# Tuning a minibinder against a cysteine-rich CPCC domain

The surface covered by the binder was a patchwork of strands, loops and a short helical stretch, with exposed aromatic and aliphatic side chains lying among charged ones. It belonged to a cysteine-rich CPCC domain-containing protein from Bacillota, and the sequence used may represent just one domain of that protein. The binder was an 80-residue helical miniprotein. All structures and binding changes described here were predicted by computation, and none was confirmed by measurement.

Target sequence: MGYRCLCCGYLTLPVPDREAIGYICPVCFWENDVFLKKYTHKSACNRSLTLQEGEKNFIKFGACQERLVQYVREPKEEEIPPYYS

Starting binder sequence: SRDFEIFRIYYKIEETGRVDTEEAVRFLENLETDNPEVNALKEKFLSLKDLQSKEAIETLKEILKLLMIERKEEKIKALQ

Predicted starting complex, target first:
């Protein structure tokens, strides 16, 4: 069972987000940044995007950054939260 | 981990406006990279007279940002 990615919401993290230092979500390609305290704070490792912006980009393009869309994959069945489907 | 140390040093500077100079020098002296841009900036930082100057802070932040980018590109390449 995976843990929730803060950007796309799928259960892709191998550990809780506060422990997933530098892990890249395979579904949205957000790099987990354990020092972000707020949804609106800029993430240096994600080209200064906020989680809010990354989420909007994922909805619009299918990845947290448009340039990364070629690298993502669809979530696996076990990565989809029960209440999401 | 290296990601944790890179992120921590960067965000500490962002929060405080200051450099922990002993920590920064130790980090840079133990840094292993072939990236010539990073190595040039490392030499620049270590040669500065005042490691709390505006120039020193901006140089260190640029090093850390380049390392974040480099490590993400390496992770992406490894996933291909």
């Amino acid at each position: 069972m995976g843990y929730r990615c803060l950007c796309c919401g799928y259960l892709t993290l191998p550990v809780p987000d506060r422990e997933a230092i530098g892990y890249i979500c395979p579904v949205c390609f957000w790099e987990n940044d354990v020092f972000l305290k707020k949804y609106t704070h800029k993430s240096a490792c994600n080209r200064s995007l906020t989680l809010q912006e990354g989420e909007k980009n994922f909805i619009k393009f299918g990845a947290c950054q448009e340039r990364l869309v070629q690298y993502v994959r669809e979530p696996k069945e076990e990565e989809i939260p029960p209440y999401y489907s | 981990s290296r990601d944790f140390e890179i992120f921590r040093i960067y965000y500490k500077i962002e929060e405080t406006g200051r450099v922990d100079t002993e920590e920064a020098v130790r980090f840079l002296e133990n840094l292993e990279t072939d990236n010539p841009e990073v190595n040039a900036l490392k030499e620049k930082f270590l040669s500065l007279k005042d490691l709390q100057s505006k120039e020193a802070i901006e140089t260190l932040k640029e090093i850390l940002k380049l390392l974040m980018i480099e490590r993400k590109e390496e992770k992406i390449k490894a996933l291909q």

The starting design reached the target through its first and fourth helices. Helix 1 lay over the target's loop residues Ile21, Asp33, Phe35, Ala44 and Cys45. Helix 4 ran from the last two across the target's strand residues Ile24, Phe29 and Glu31 toward its helical Tyr71. At each step, a script made one or more mutations in the incumbent, the best design so far, and the variant was compared with it.

## 1. E73L

The binder's Glu73, in helix 4, only grazed the target's Arg67. With E73L, the hold of the binder on the target was predicted to loosen, and the starting design stayed.

The variant could not be placed reliably on the target. An acid near an arginine may help even without close contact, and leucine would forfeit that attraction.

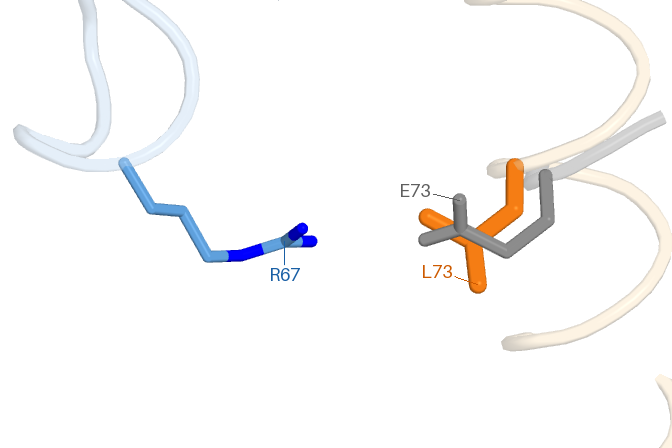
E73L is overlaid on the earlier pose near the target's Arg67, with the old side chain gray, the new one orange and target residues blue. Only one of the repeated predictions is pictured each time, with dashes for its possible hydrogen bonds; some don't hold up in repeat predictions, and the text doesn't count them.

## 2. F7N and E73F

The binder's Phe7, in helix 1, rested against the target's Gly22, Phe35 and Cys45, while Glu73 lay at the margin. For the F7N/E73F variant, the interface was predicted to bind worse, and neither mutation was kept.

No dependable binding arrangement emerged. Small, polar asparagine seemed a poor filler for a largely nonpolar site, but the acid at 73 was also gone, so the blame could not be assigned.

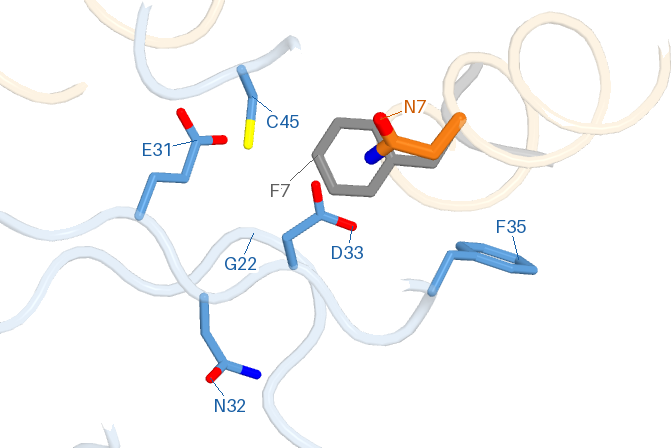
F7N is overlaid on the earlier pose among the target's Gly22, Phe35 and Cys45.

## 3. F4N and F7Y

The binder's Phe4, one turn before Phe7, touched the target's Ile21 and shared the target's Phe35 with Phe7. With F4N and F7Y, the binder was predicted to hold the target less firmly, leaving the incumbent in place.

Its position on the target was uncertain. Both mutations added polarity to a hydrophobic cluster, which may have made the cluster less favorable to bury.

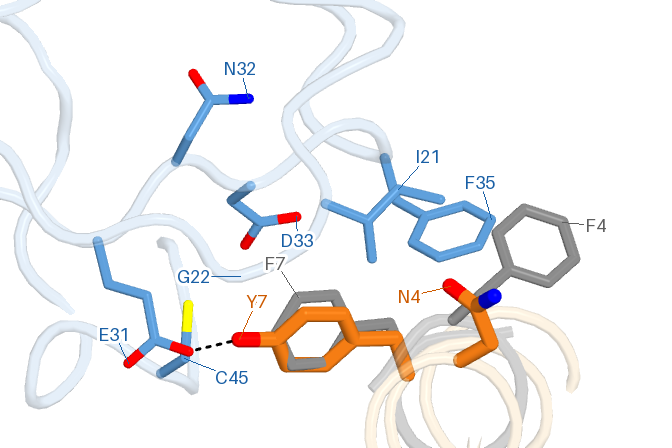
F7Y and F4N are shown with the target's Ile21, Gly22, Glu31 and Phe35.

## 4. F4L and Y10L

Two aromatics in binder helix 1 became leucine: Phe4, against the target's Ile21 and Phe35, and Tyr10, against its Ala44. With F4L and Y10L, the predicted hold loosened, and the pair was dropped.

The model did not settle on a pose. Leucine is hydrophobic but lacks the reach and flat face of a ring, so shape may have mattered at either site.

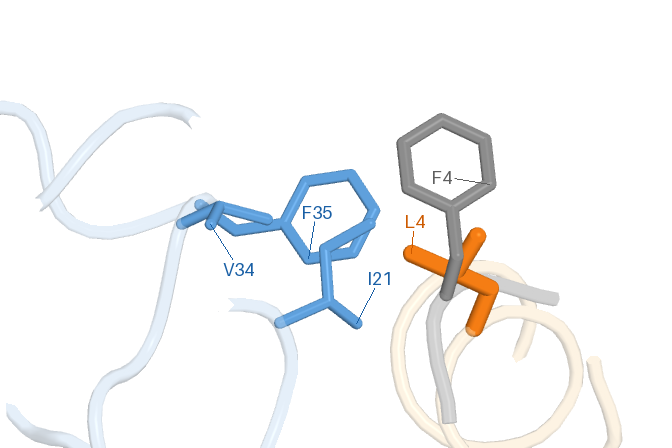
F4L is shown beside the target's Ile21, Val34 and Phe35.

## 5. R8K and I69E

The binder's Arg8, in helix 1, leaned on the target's Phe35, whereas Ile69, in helix 4, had no lasting contact. For the R8K/I69E variant, the interface was predicted to bind far better, and it became the incumbent.

Lys8 preserved the contact with Phe35. Glu69 lay against the target's Arg47 and formed salt bridges with both that residue and Arg67. Nearby, the binder's Lys72 traded its contacts with the target's Ile24 and Asn46 for a salt bridge to Glu31 and a hydrogen bond to the Cys45 backbone. Placing an acid between arginines was the likeliest source of the gain, although this step alone could not separate the mutations.

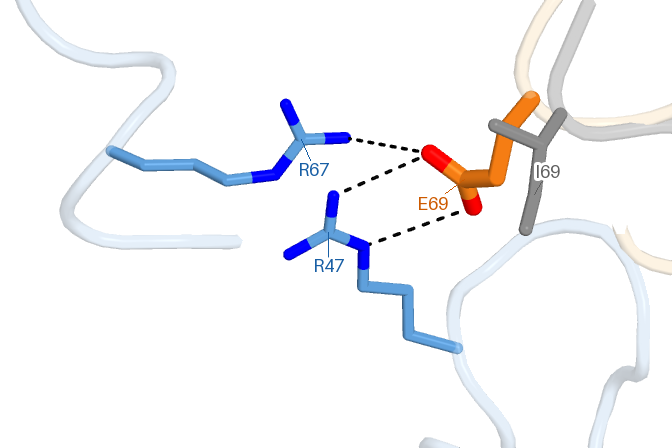
I69E is shown with the target's Arg47 and Arg67.

## 6. E69V

This step changed only the binder's Glu69, the partner of the target's Arg47 and Arg67. With E69V, the binder was predicted to hold the target much less firmly, so glutamate stayed.

No reliable pose was found. Valine is short and uncharged, like the original isoleucine, and cannot pair with arginine. Since Lys8 was still present, the result supported Glu69 as a major contributor to the previous gain.

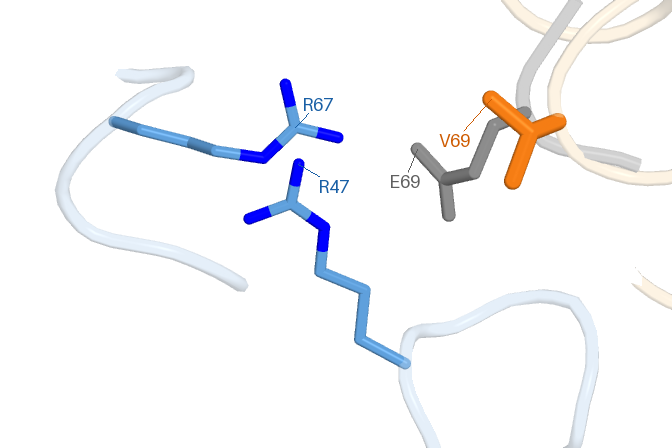
E69V is shown with the target's Arg47 and Arg67.

## 7. Y11M

The binder's Tyr11, in helix 1, lay against the target's Asp33, Phe35 and Ala44, and hydrogen-bonded to Asp33 and the Ala44 backbone. With Y11M, the modelled hold loosened sharply, and the mutation was discarded.

Met11 touched only Phe35, and added contacts from the binder's Lys72 to the target's Ile24 and Glu31 did not compensate. Tyrosine probably suited this spot because its ring covered the surface while its hydroxyl linked two target loop segments.

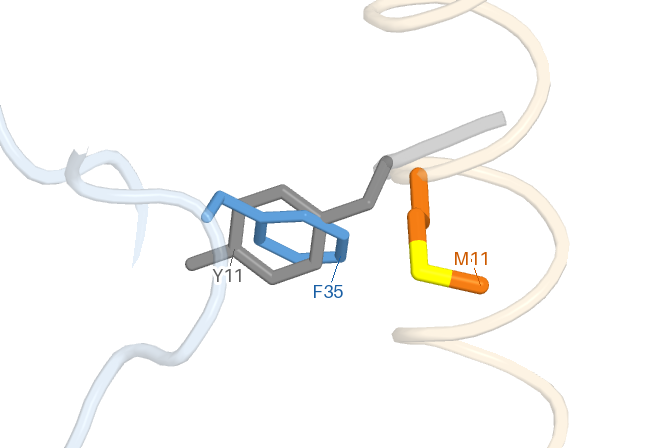
Y11M is shown near the target's Phe35, with the old binder laid onto the new pose.

## 8. Y10F and M68Y

The binder's Tyr10 and Met68 met the target's Ala44 from helices 1 and 4, and Met68 also touched its Cys45. For the Y10F/M68Y variant, the interface was predicted to bind far worse, and the incumbent stood.

The complex had no well-defined arrangement. A rigid tyrosine may have crowded a space that flexible methionine fitted, though the missing hydroxyl at position 10 could also have contributed.

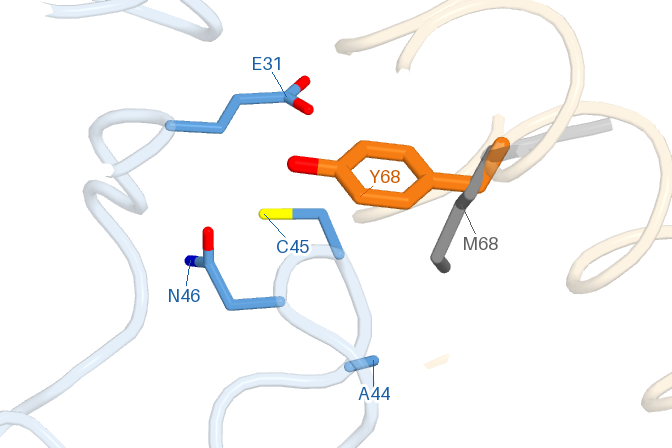
M68Y is overlaid on the earlier pose near the target's Glu31, Ala44, Cys45 and Asn46.

## 9. E73R and K75M

In the incumbent, the binder's Glu73 formed a salt bridge with the target's Arg67. Lys75, also in helix 4, lay along the target's Ile24, hydrogen-bonded to its Gly22 backbone and paired with its Glu31. With E73R and K75M, the binder was expected to hold the target far less firmly, and both were rejected.

Arg73 found no steady partner. Met75 touched the target's Ile24, Pro26 and Phe29 but lost the polar links, while the binder's Arg71 took up pairing with Glu31. Each mutation removed a complementary charge, and either could have been costly.

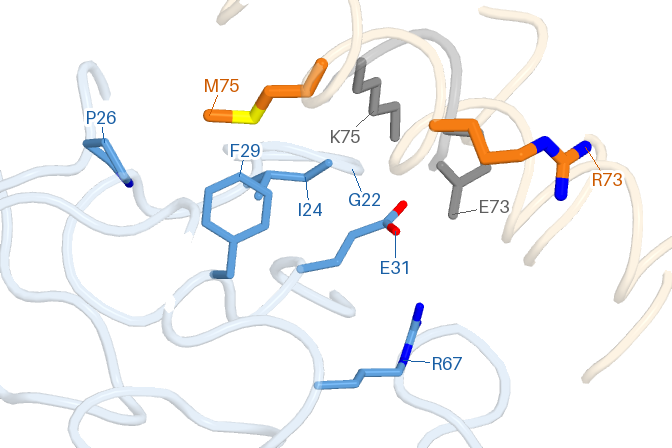
K75M and E73R are shown with the target's Gly22, Ile24, Phe29, Glu31 and Arg67.

## 10. F4M, Y10E and Q80W

The binder's Phe4 covered the target's Ile21 and Phe35, Tyr10 met its Ala44, and the terminal Gln80 touched its Tyr71. With F4M, Y10E and Q80W, the predicted hold weakened greatly, and none was retained.

The variant lacked a trustworthy pose. As in step 4, helix 1 had lost both these rings, a plausible cause, but the effect of the bulky terminal tryptophan remained unknown.

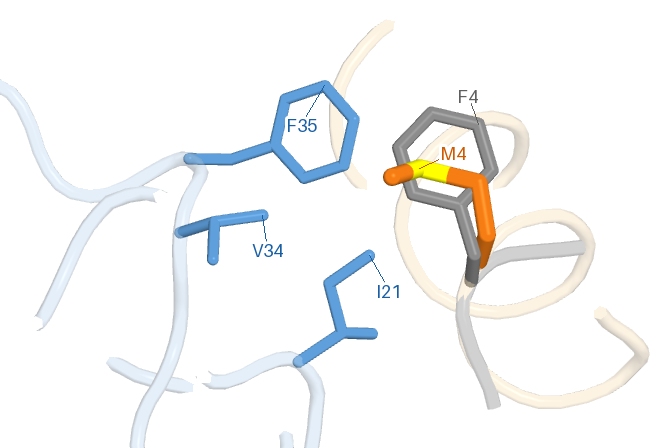
F4M is shown beside the target's Ile21, Val34 and Phe35.

## 11. D3T, F7G and E69I

The binder's Asp3, in helix 1, sat near the like-charged Glu31 of the target. Phe7 filled the space by the target's Gly22, Phe35 and Cys45, and Glu69 paired with its arginines. For the D3T/F7G/E69I variant, the computed interface bound far worse, so the incumbent remained.

No convincing pose appeared. Any relief of repulsion at position 3 was presumably outweighed by losing the acid at 69, or by glycine, which leaves a cavity and tends to destabilize helices.

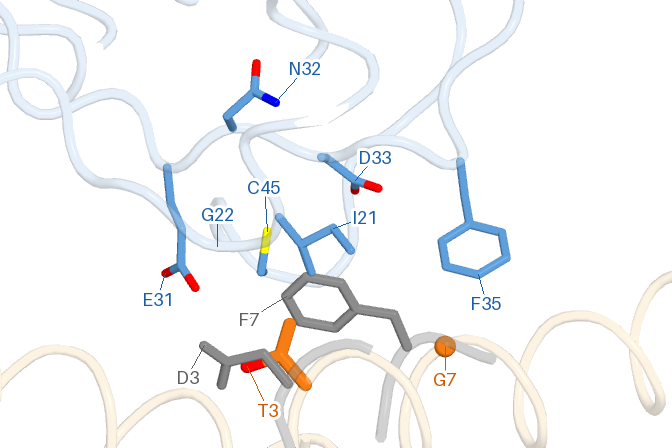
F7G and D3T are overlaid on the earlier pose near the target's Ile21, Glu31, Phe35 and Cys45.

## 12. F7Y and E69T

The binder's Phe7, at the target's Gly22, Phe35 and Cys45, was changed together with Glu69, at its Arg47 and Arg67. With F7Y and E69T, the binder was predicted to hold the target much less firmly, and the variant was set aside.

Tyr7 kept the old contacts, reached the target's Ile21 and hydrogen-bonded to its Glu31. Thr69 made no persistent contact. The lost salt bridges were the more evident explanation, in line with step 6, though tyrosine was never tested alone.

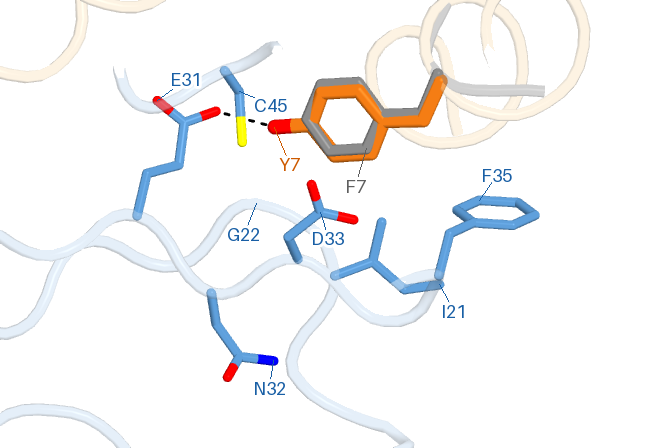
F7Y is shown among the target's Ile21, Gly22, Glu31, Phe35 and Cys45.

## 13. K72F

The binder's Lys72, in helix 4, formed a salt bridge with the target's Glu31 and a hydrogen bond to its Cys45 backbone. With K72F, the hold was predicted to tighten, and this variant became the incumbent.

Phe72 nestled against the target's Ile24, Glu31 and Leu68. Burying nonpolar surface apparently repaid the loss of lysine's polar links, perhaps because the binder's Lys75 still paired with Glu31. The gain came even though the binder's Glu69 kept only its salt bridge to Arg47, and its Ile76 lost touch with the target's Phe29.

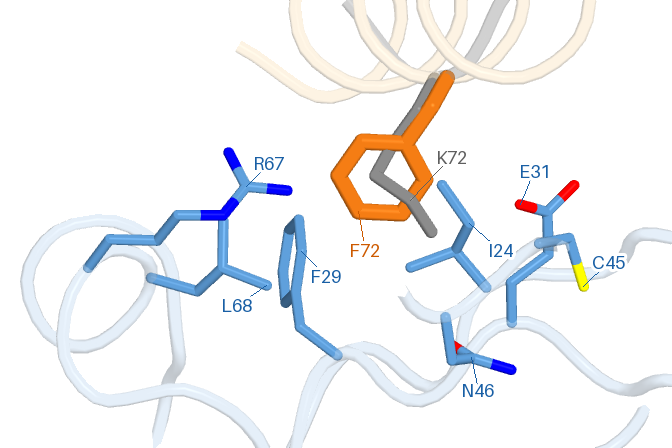
K72F is shown with the target's Ile24, Glu31, Cys45 and Leu68.

## 14. A40E

The binder's Ala40, in helix 3, had no regular contact with the target. For the A40E variant, the interface was predicted to bind about the same, and alanine was retained.

Glu40 likewise stayed clear of the target, which probably explained the tolerance. Contacts from the binder's Phe7 to the target's Gly22 and from Ile76 to the target's Phe29 reappeared without evident benefit.

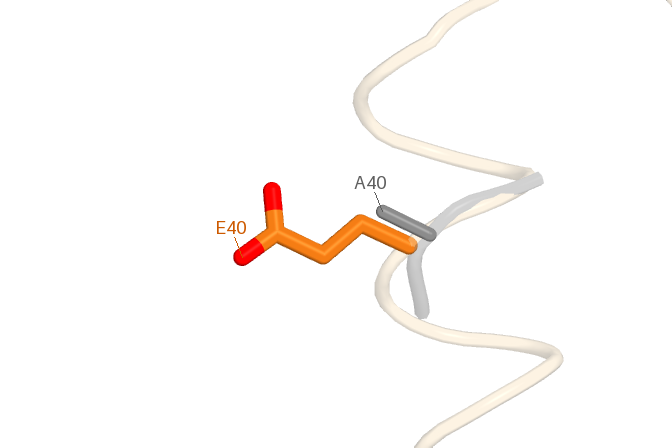
A40E is shown with no target residue close enough to be drawn.

## 15. F7R and E23A

The binder's Phe7 rested on the target's Phe35 and Cys45, while Glu23, in helix 2, made no steady contact. With F7R and E23A, the binder was predicted to hold the target far less firmly, and neither was adopted.

Arg7 kept those contacts, adding a salt bridge to the target's Glu31 and a hydrogen bond to its Asn32 backbone. Ala23 remained out of contact. The contacts alone did not explain the loss. Partly burying a charge may have cost more than the new bonds returned, or E23A may have affected the binder's fold.

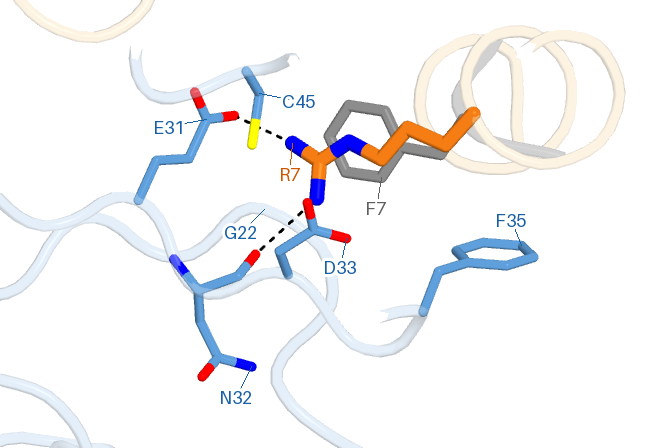
F7R is shown with the target's Glu31, Asn32, Phe35 and Cys45.

## 16. F7M and K8M

The binder's Phe7 and Lys8 both touched the target's Phe35, and Phe7 also met its Cys45. With F7M and K8M, the predicted hold was essentially unchanged, so the incumbent stayed.

The methionines reproduced those contacts. Unless opposing effects cancelled, position 7 needed nonpolar bulk more than a ring, and position 8 did not depend on its charge.

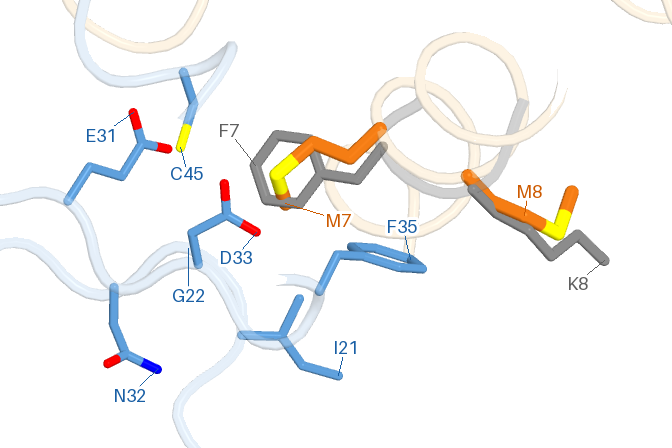
F7M and K8M are shown near the target's Gly22, Asp33, Phe35 and Cys45.

## 17. F4A, F72D and Q80R

The binder's Phe4 lay on the target's Ile21 and Phe35, Phe72 on its Ile24, Glu31 and Leu68, and Gln80 on its Tyr71. For the F4A/F72D/Q80R variant, the interface was predicted to bind far worse, and all three were dropped.

The binder could not be positioned with confidence. Both helices had lost a ring, and Asp72 would have brought a negative charge near the target's Glu31. These were plausible liabilities, but their shares and that of Arg80 could not be resolved.

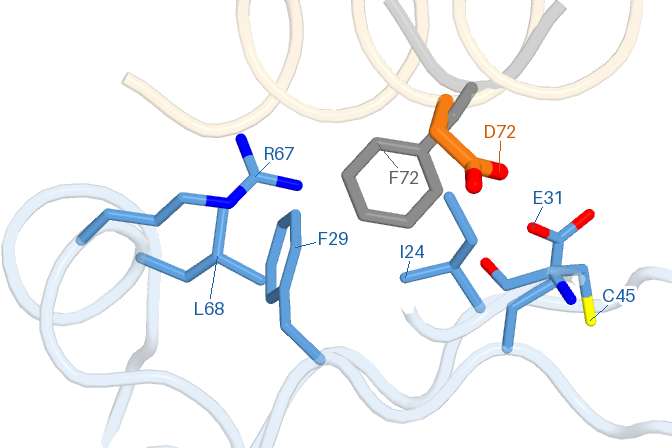
F72D is overlaid on the earlier pose near the target's Ile24, Glu31 and Leu68.

## 18. K75F

The binder's Lys75 ran along the target's Ile24, bonding to its Gly22 backbone and Glu31. With K75F, the binder was predicted to hold the target much less firmly, and lysine stayed.

Phe75 touched the target's Ile24 and Phe29 but could make neither polar link. The binder's Leu79 and Gln80 also lost contact with the target's Ile24 and Tyr71, respectively. As in step 9, the binder's Arg71 paired with Glu31 without rescuing the variant. The same exchange had helped at position 72, but here lysine's amino group appeared to be needed.

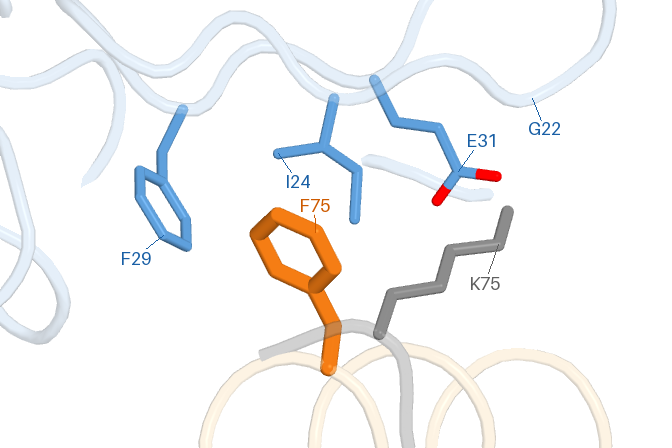
K75F is shown with the target's Gly22, Ile24, Phe29 and Glu31.

## 19. F7M, I57K and K65L

The binder's Phe7 touched the target's Phe35 and Cys45, whereas Ile57 and Lys65, in helix 4, had no stable contacts. With F7M, I57K and K65L, the hold was predicted to tighten, and the variant became the incumbent.

Met7 kept the contacts of the ring, Lys57 stayed off the target, and Leu65 reached the target's Ala44. The binder's Ile76 also regained the target's Phe29. Extra nonpolar cover over Ala44 was a reasonable explanation, especially as F7M had been part of a neutral pair in step 16, but no variant isolated it.

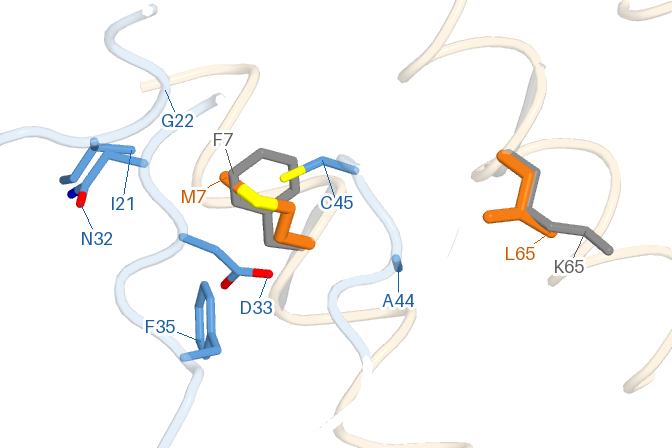
F7M and K65L are shown with the target's Phe35, Ala44 and Cys45.

## The final design

The variant from step 19 was the best overall, carrying F7M, R8K, I57K, K65L, I69E and K72F. It was predicted to bind far better than the starting design, with a confidently modelled interface.

Final binder sequence: SRDFEIMKIYYKIEETGRVDTEEAVRFLENLETDNPEVNALKEKFLSLKDLQSKEAKETLKEILLLLMEERFEEKIKALQ

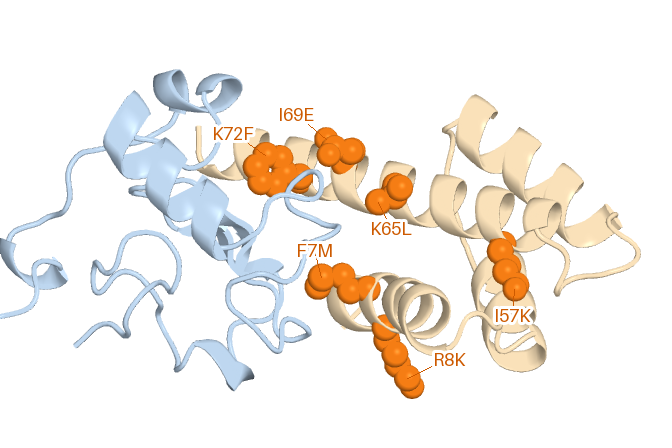
The whole final complex is shown with the target pale blue, the binder pale orange and the side chains that differ from the start as orange spheres.

## What this target wants from a binder

The predictions favored a largely hydrophobic interface secured by well-placed polar groups. The clearest requirements, each supported by a single mutation, were glutamate at binder position 69 facing the target's Arg47, tyrosine at 11 linking its Asp33 and Ala44, and lysine at 75 reaching its Gly22 and Glu31. At 72, phenylalanine against the target's Ile24 and Leu68 was preferred to lysine, and at 73 the acid near the target's Arg67 was worth keeping.

Around the target's Phe35, the models favored phenylalanine or methionine at binder position 7 and seemed tolerant at 8. The binder's Phe4, Tyr10, Met68 and Gln80 were best left in place, though they were only changed alongside other residues. Its Leu65 plausibly added cover over the target's Ala44, while its Ile76 and Leu79, which lay over the target's Phe29, went untested.

The predictions argued against removing the charges at binder positions 69, 73 and 75 or replacing Tyr11 with methionine. Less conclusively, they disfavored small, polar or charged residues at 4 and 7 and an acid at 72. A new salt bridge or hydrophobic contact was no guarantee of better predicted binding, so each had to be weighed against what the old side chain had provided.